Point mutations in a minibinder against an N-acetylmuramoyl-L-alanine amidase

The starting design is a helical minibinder of 63 residues, and modelling cannot settle how it sits on its target, an N-acetylmuramoyl-L-alanine amidase from the Bacteroidota/Chlorobiota group. Every structure and binding outcome here is a prediction, with no experimental measurement behind it.

Target sequence: MNTLNQIAFLLFCVVFFNPTYAQNGKDQVRNPIVVIDPGHGGKDAGASTRNGIKEKDIALGIASKIVVLNNKLVENPLMLFLTRYTDTLISLGDRTQLSKKLKANMFISIHCNQAINRTASGTEVFIHPKSEEQAEESAYLGFTIQKGLADILGIKKRGLKYGNFQVLRDSSNSSASILLELGFLSQTDEAIYLSKEESQSAVALVILQSIIEFLGL

Starting binder sequence: MKKIFKNWMEILIEIYHKLSPKGQELAKIIFVKLKAVLDKLNADDGSDSSESDDLMEAFKRVS

A model of the two together, with the target as the first chain:
């Protein structure tokens, strides 16, 4: 019984997604495994603001809410795993080792940006430049999430880009893999937005819905 | 089953002010549909609609 999930998904797709992109997805993956990687943690705050907003807390907050919403809103919840569930620092290798051992279908690293230009704003998505077979799926996943964040939440799109990040380098050969920059902590309005619980819930809902669409569920 | 529909209504109330204008229009449409389903499920098992009516009132206050 997926009637509600299908209704909500179809309404999101009619307004914000091209049905052709959904049809271009691969065969439906049975028992998909998704790894979500909240960046930084512990002594590594990541980007920070003067008033104590920290990238590590936003990343964990959103990742944790994706898990909660998956359990509350999806009749047959996805198999979602976080690389960390608390305020701890884990190595880049440990983040990708989890994904490899689980044989995950999808790896999503969650980050916030920071720039010297304090007016820079919006989401960026990075994929690995040498992901060959997985490059198309990684780009589609990143496009789907970025479009959802823009259309449903109004967060500016900065596009898909190549990035030579270890977590993507290590995961992209076996899974659709992205690094998501949600917005700029150097931009005051975005930092305040991303720090709020309700905003994190909204971002988490859009990411969860995009994962469901990508998987053809 | 009723719990899933209730949970969707609660999340839409929580996040409404964080949605774009397009997202808010979609939320209004989805909320009405969710209420209709919950009302039907309540009617089918003899429950009243007081909980779904309370959720609609809360949604009207944020929308």

Each step makes one mutation in the running best, initially the starting design, and compares the variant with it.

1. If the binder undergoes the mutation of asparagine 7 to methionine, its complex with the target is predicted to form less readily. A small polar amide in helix 1 gives way to a longer, nonpolar side chain. Neither version has a reliable placement on the target, so no contact can explain the decline. The starting design remains the running best.

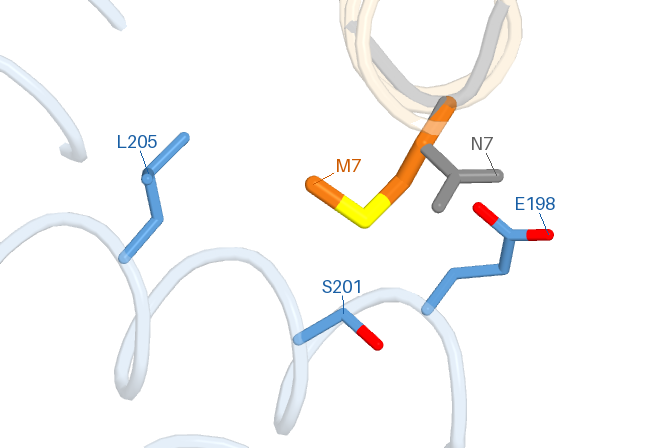
Asparagine 7 (gray) to methionine (orange), with the old binder laid onto the new pose and target residues Glu198, Ser201 and Leu205 in blue. Only one of the repeated predictions is pictured each time, with dashes for its possible hydrogen bonds; the description keeps to bonds found in a majority of the models.

2. Changing isoleucine 30 to glutamate likely makes the design, as modelled, a looser binder than the running best. The mutation puts a negative charge in place of a hydrophobic side chain in helix 2. That would be costly against a nonpolar surface, but with both poses uncertain, the explanation is only a guess. Ile30 stays.

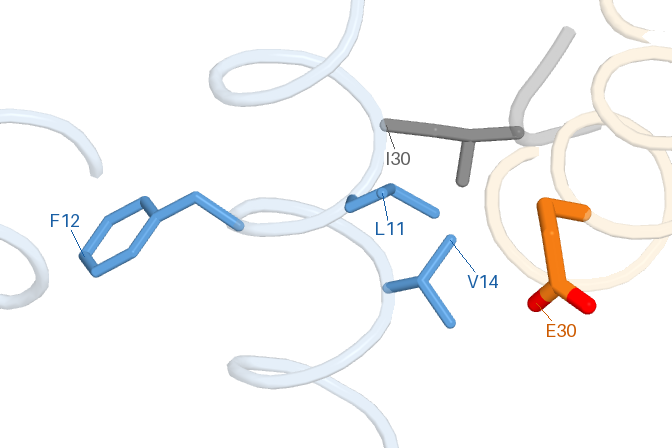
Isoleucine 30 to glutamate, shown with target residues Leu11, Phe12 and Val14.

3. The sequence containing the glycine 23 to methionine mutation is predicted to bind the target more loosely. Methionine adds a long side chain at a point in helix 2 that had none. Crowding is possible, although neither design docks definitely enough to show it. The mutation is set aside.

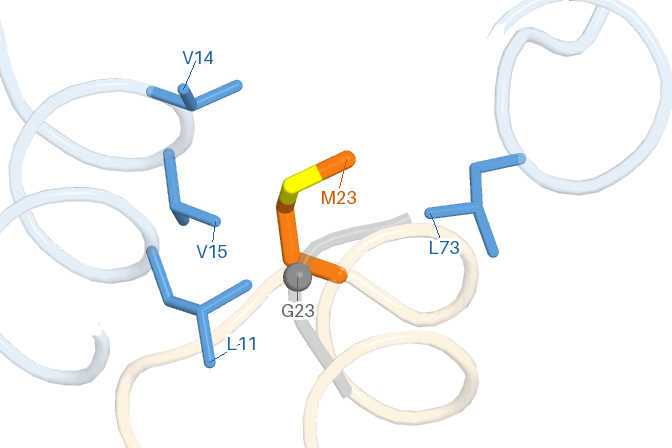
Glycine 23 to methionine, with the old binder laid onto the new pose and target residues Leu11, Val14, Val15 and Leu73 drawn.

4. Were the binder to change valine 37 to methionine, the expected result would be an improvement in binding. The binder now takes up a defined pose, in which Met37 of helix 2 just grazes the target's Phe12. Methionine reaches farther than valine, pairs well with aromatic rings and is more at home in a helix. Any of these may help, since so light a contact hardly explains the gain alone. This variant becomes the running best.

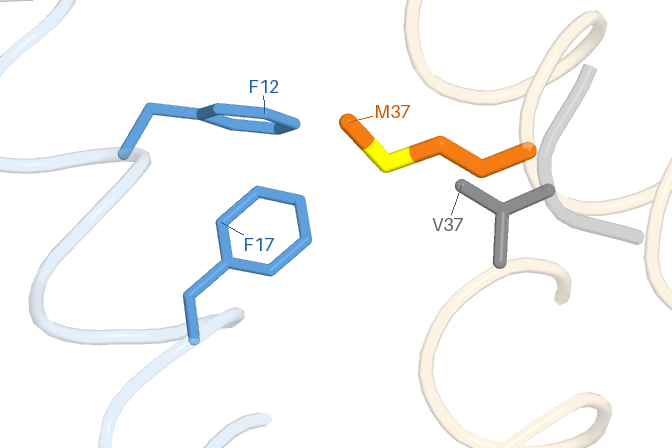
Valine 37 to methionine, shown with target residues Phe12 and Phe17.

5. Engineered into the running best, the glycine 23 to isoleucine mutation greatly loosens predicted binding. Gly23 lies in glancing contact with the target's Asp151 and Ile152, and with isoleucine there the binder no longer has a dependable pose. Methionine also fares poorly at this position, which suggests that helix 2 leaves too little room here for a bulky side chain. Gly23 is retained.

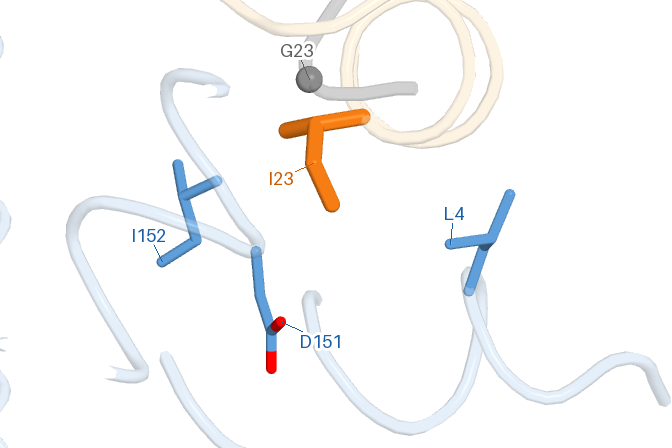
Glycine 23 to isoleucine, shown with target residues Leu4, Asp151 and Ile152.

6. Due to the mutation of serine 20 to tryptophan, the modelled interaction is severely undermined. Ser20, in the loop between helices 1 and 2, hydrogen-bonds to the backbone of the target's Asp151 and Ile152. It also forms a backbone-to-backbone hydrogen bond with Ile152 and rests against target Leu153. The variant cannot be placed with confidence. Tryptophan lacks the hydroxyl and is probably too large to let the two backbones approach, so Ser20 stays.

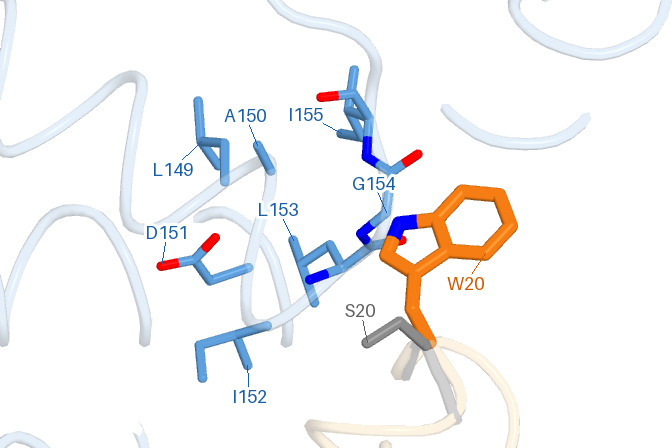
Serine 20 to tryptophan, with the variant laid onto the earlier pose and target residues Leu149 through Ile155 drawn.

7. If the binder's phenylalanine 5 is changed to leucine, the complex is predicted to form far more readily. Phe5, in helix 1, makes no persistent contact with the target, whereas Leu5 settles against the target's Phe16. Elsewhere, binder Lys22 gains a salt bridge to target Asp151. Leucine may fit beside the target's ring more easily than a second rigid ring does, and the distant salt bridge hints that the whole binder sits better. Leu5 joins Met37 in the running best.

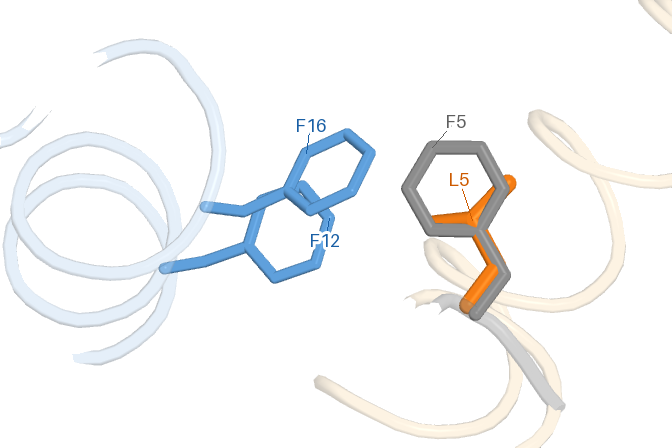
Phenylalanine 5 to leucine, shown with target residues Phe12 and Phe16.

8. Changing isoleucine 15 to tryptophan is expected to make the design a much looser binder than the running best. Ile15 in helix 1 lies against Ser201 and Ala202 of a target helix, and the variant loses its defined pose. Such small target residues let two helices come close, so there is plausibly room for isoleucine but not for an indole ring. Ile15 is kept.

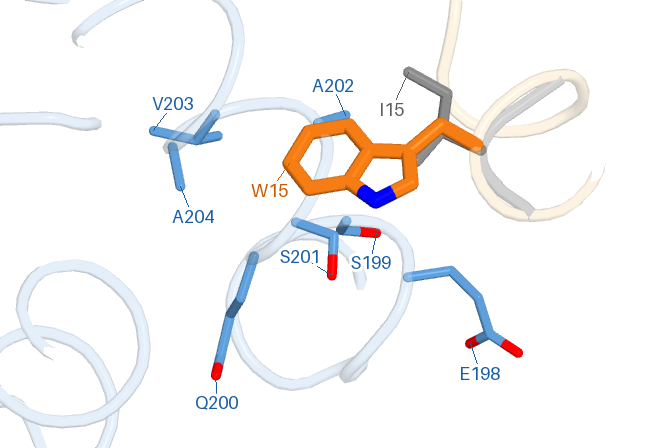
Isoleucine 15 to tryptophan, with the variant laid onto the earlier pose and target residues Glu198 through Ala204 drawn.

9. The sequence containing the tryptophan 8 to leucine mutation is computed to bind much more loosely. Trp8 in helix 1 contacts the target's Val15, Leu73 and Leu205 and hydrogen-bonds to the backbone of Leu73. Leucine keeps only the packing against Leu73, and binder Leu5 also parts from target Phe16. In this design, the smaller side chain appears to give up contacts without finding replacements. The running best keeps Trp8.

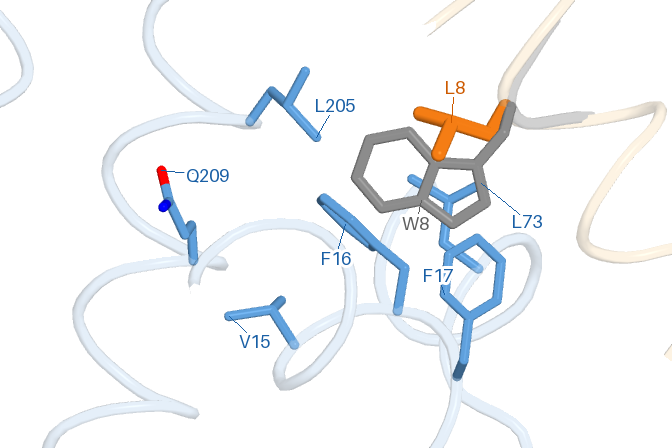
Tryptophan 8 to leucine, shown with target residues including Val15, Phe16, Leu73 and Leu205.

10. Were the binder to change leucine 26 to lysine, the predicted result would be essentially no change in binding. Leu26 in helix 2 meets the target's Ala8 and Leu11, while Lys26 lies against target Ile152 in a shifted pose. Binder Leu5, Trp8 and Glu25 lose their respective contacts with target Phe16, Val15 and Leu4. The hydrocarbon stem of lysine may offer some substitute packing, but the contacts do not explain why these losses cost so little. Leu26 stays.

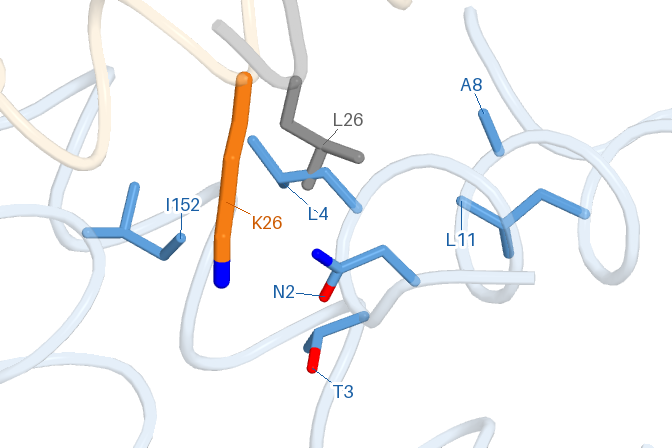
Leucine 26 to lysine, shown with target residues including Leu4, Ala8, Leu11 and Ile152.

11. Introduced into the running best, the glutamate 14 to glycine mutation sharply loosens modelled binding. Glu14 in helix 1 leans on the target's Glu198 and hydrogen-bonds to its Ser201. Glycine has no side chain for either role, and the variant's placement becomes uncertain. Its flexible backbone may also destabilize the helix, and this step cannot separate the two effects. Glu14 is retained.

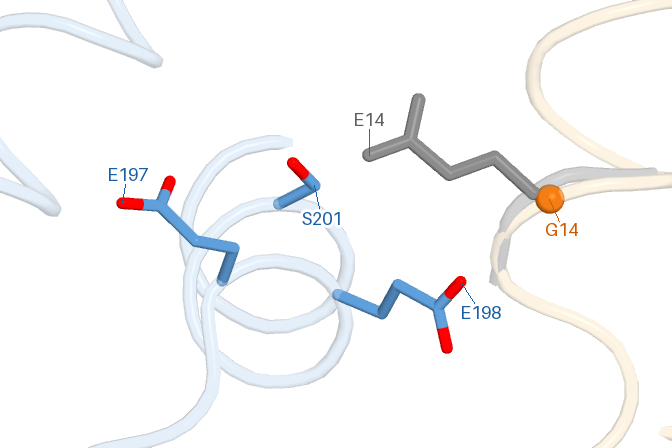
Glutamate 14 to glycine, shown with target residues Glu197, Glu198 and Ser201.

12. With the mutation of isoleucine 11 to phenylalanine, the predicted interaction is strongly undermined. Ile11 in helix 1 nestles against the target's Leu69 and Leu73, and phenylalanine keeps both while also reaching Ser201 and Leu205. However, binder Ile4, Leu5 and Glu14 lose their packing against target Leu73, Phe16 and Glu198, respectively. The ring may prop the helix away from the surface, so that one residue gains contacts at its neighbours' expense. Ile11 stays.

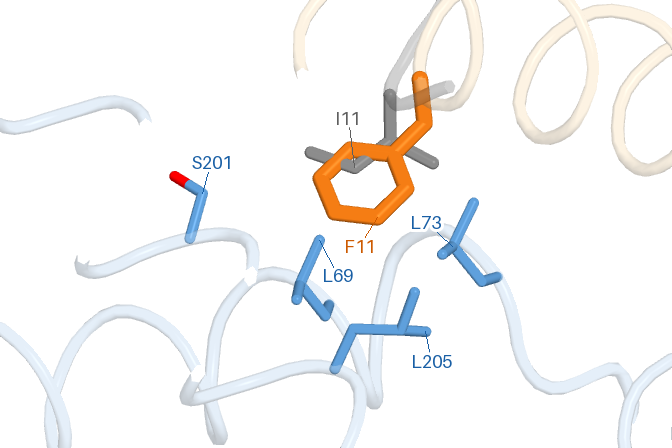
Isoleucine 11 to phenylalanine, shown with target residues Leu69, Leu73, Ser201 and Leu205.

13. If the binder undergoes the mutation of lysine 18 to alanine, the complex is expected to form more readily. At this helix 1 position, both residues hydrogen-bond through their backbone to the target's Tyr193 and sit against its Tyr193, Glu198 and Ser199. Binder Glu14 and Glu25 even lose their packing against target Glu198 and Leu4, so the contacts do not account for the gain. Alanine may serve better because it favors a helix and has no long, flexible chain to immobilize. Ala18 is carried forward with Leu5 and Met37.

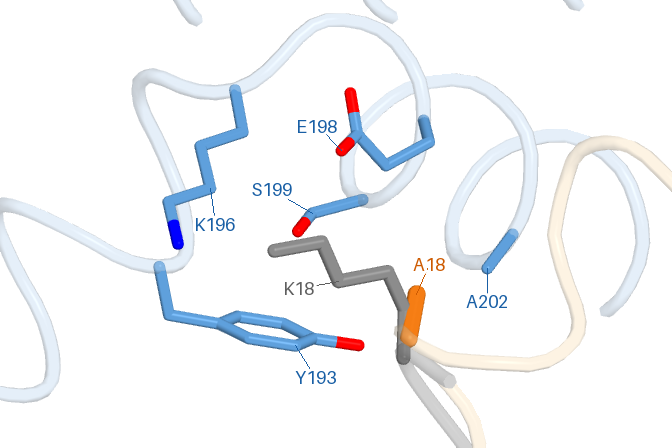
Lysine 18 to alanine, shown with target residues including Tyr193, Glu198 and Ser199.

14. Changing isoleucine 30 to valine likely leaves the modelled binder neither tighter nor looser than the running best. Ile30 touches the target's Leu11, while valine, one carbon smaller, holds no lasting contact. That contact therefore seems to contribute little. Together with the glutamate result in step 2, this suggests that the position tolerates trimming better than a negative charge. The running best keeps Ile30.

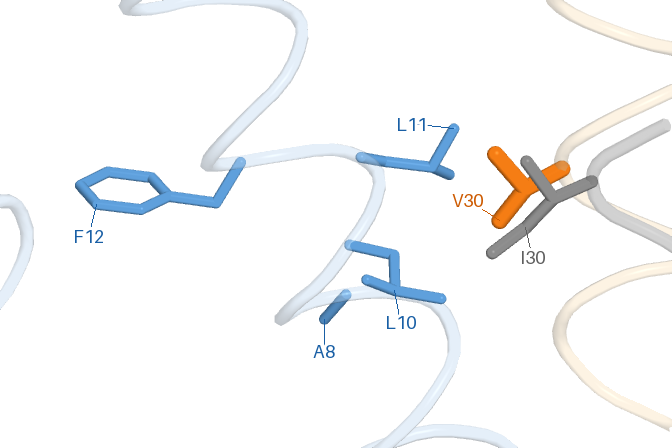
Isoleucine 30 to valine, shown with target residues Ala8, Leu10, Leu11 and Phe12.

15. The sequence containing the tryptophan 8 to lysine mutation is predicted to bind with about the same tightness. In the current running best, Trp8 contacts the target's Leu11, Leu73, Leu205 and Gln209 and hydrogen-bonds to the Leu73 backbone. Lys8 instead hydrogen-bonds to the backbone of target Val15 and Phe16 and lies along Phe16 and Leu73. As the pose shifts, binder Ile11 gains target Phe16, binder Leu12 gains target Phe12 and Phe16, and binder Ile30 leaves target Leu11. The new contacts plausibly offset the lost ones. Trp8 stays.

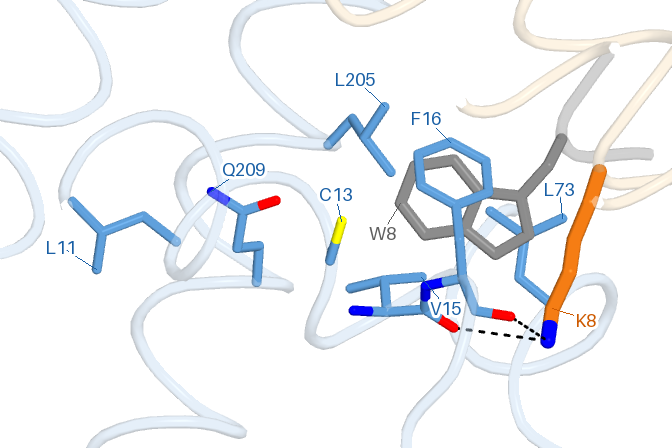
Tryptophan 8 to lysine, shown with target residues including Val15, Phe16, Leu73, Leu205 and Gln209.

16. Were the binder, now carrying Ala18, to change tryptophan 8 to leucine, the computed result would be little or no change in binding. Leu8 gives up the hydrogen bond and the contacts with target Leu11, Leu205 and Gln209, but it meets Val15 and Phe16 as well as Leu73. Binder Glu25 also regains target Leu4. The same mutation is very costly in step 9, where the binder differs only in having Lys18 and leucine reaches Leu73 alone. Tryptophan thus seems replaceable when its substitute finds other partners, although the contacts do not show how position 18 allows this. The running best is unchanged.

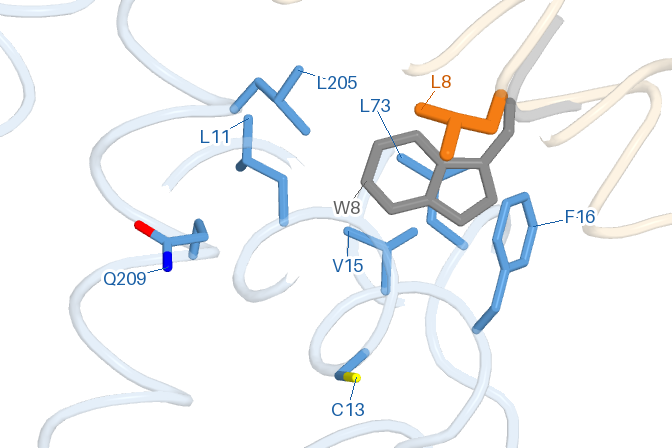
Tryptophan 8 to leucine, shown with target residues including Leu11, Val15, Phe16, Leu73 and Leu205.

The best design overall is the one from step 13, which combines phenylalanine 5 to leucine, lysine 18 to alanine and valine 37 to methionine. It is predicted to bind far better than the starting design, and its interface is modelled with confidence.

Final binder sequence: MKKILKNWMEILIEIYHALSPKGQELAKIIFVKLKAMLDKLNADDGSDSSESDDLMEAFKRVS

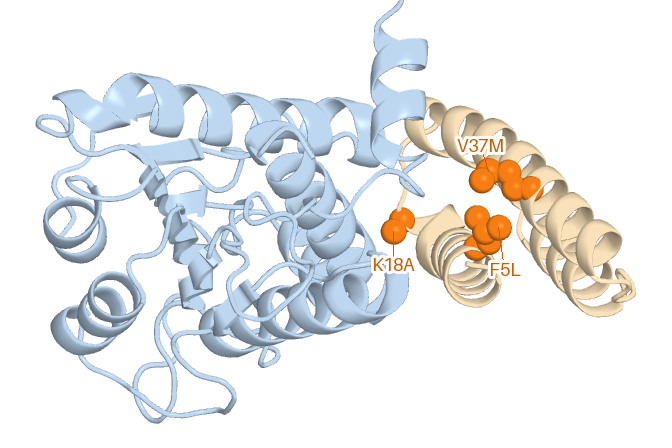
The whole final complex, with the target in pale blue, the binder in pale orange and the side chains that differ from the start as orange spheres.

The predictions favor a binder that lays helix 1 along a largely hydrophobic surface of this target. Binder Ile4, Trp8 and Ile11 gather around target Leu73, while Ile15 covers target Ser201 and Ala202 and a small Ala18 fits against target Tyr193, Glu198 and Ser199. Leucine is preferred to phenylalanine at position 5, although its contact with target Phe16 is not a steady feature of the final interface. Position 8 accepts lysine or leucine in the Ala18 design, but that tolerance cannot be assumed in other backgrounds.

Polar side chains are favored where they form hydrogen bonds: binder Asn7 to the backbone of target Lys72, Glu14 to target Ser201, and the compact Ser20 to the backbone of target Asp151 and Ile152. From helix 2, the nonpolar Leu26, Ile30 and Met37 meet the target's hydrophobic stretch from Leu4 to Phe12. Methionine is preferred to valine at position 37, while lysine at 26 and valine at 30 make little predicted difference.

The predictions disfavor large aromatic rings at binder positions 11, 15 and 20, bulky replacements for Gly23, methionine at 7, glycine at 14 and glutamate at 30. Where the two proteins already lie close, they favor side chains of modest size that preserve the existing packing and hydrogen bonds.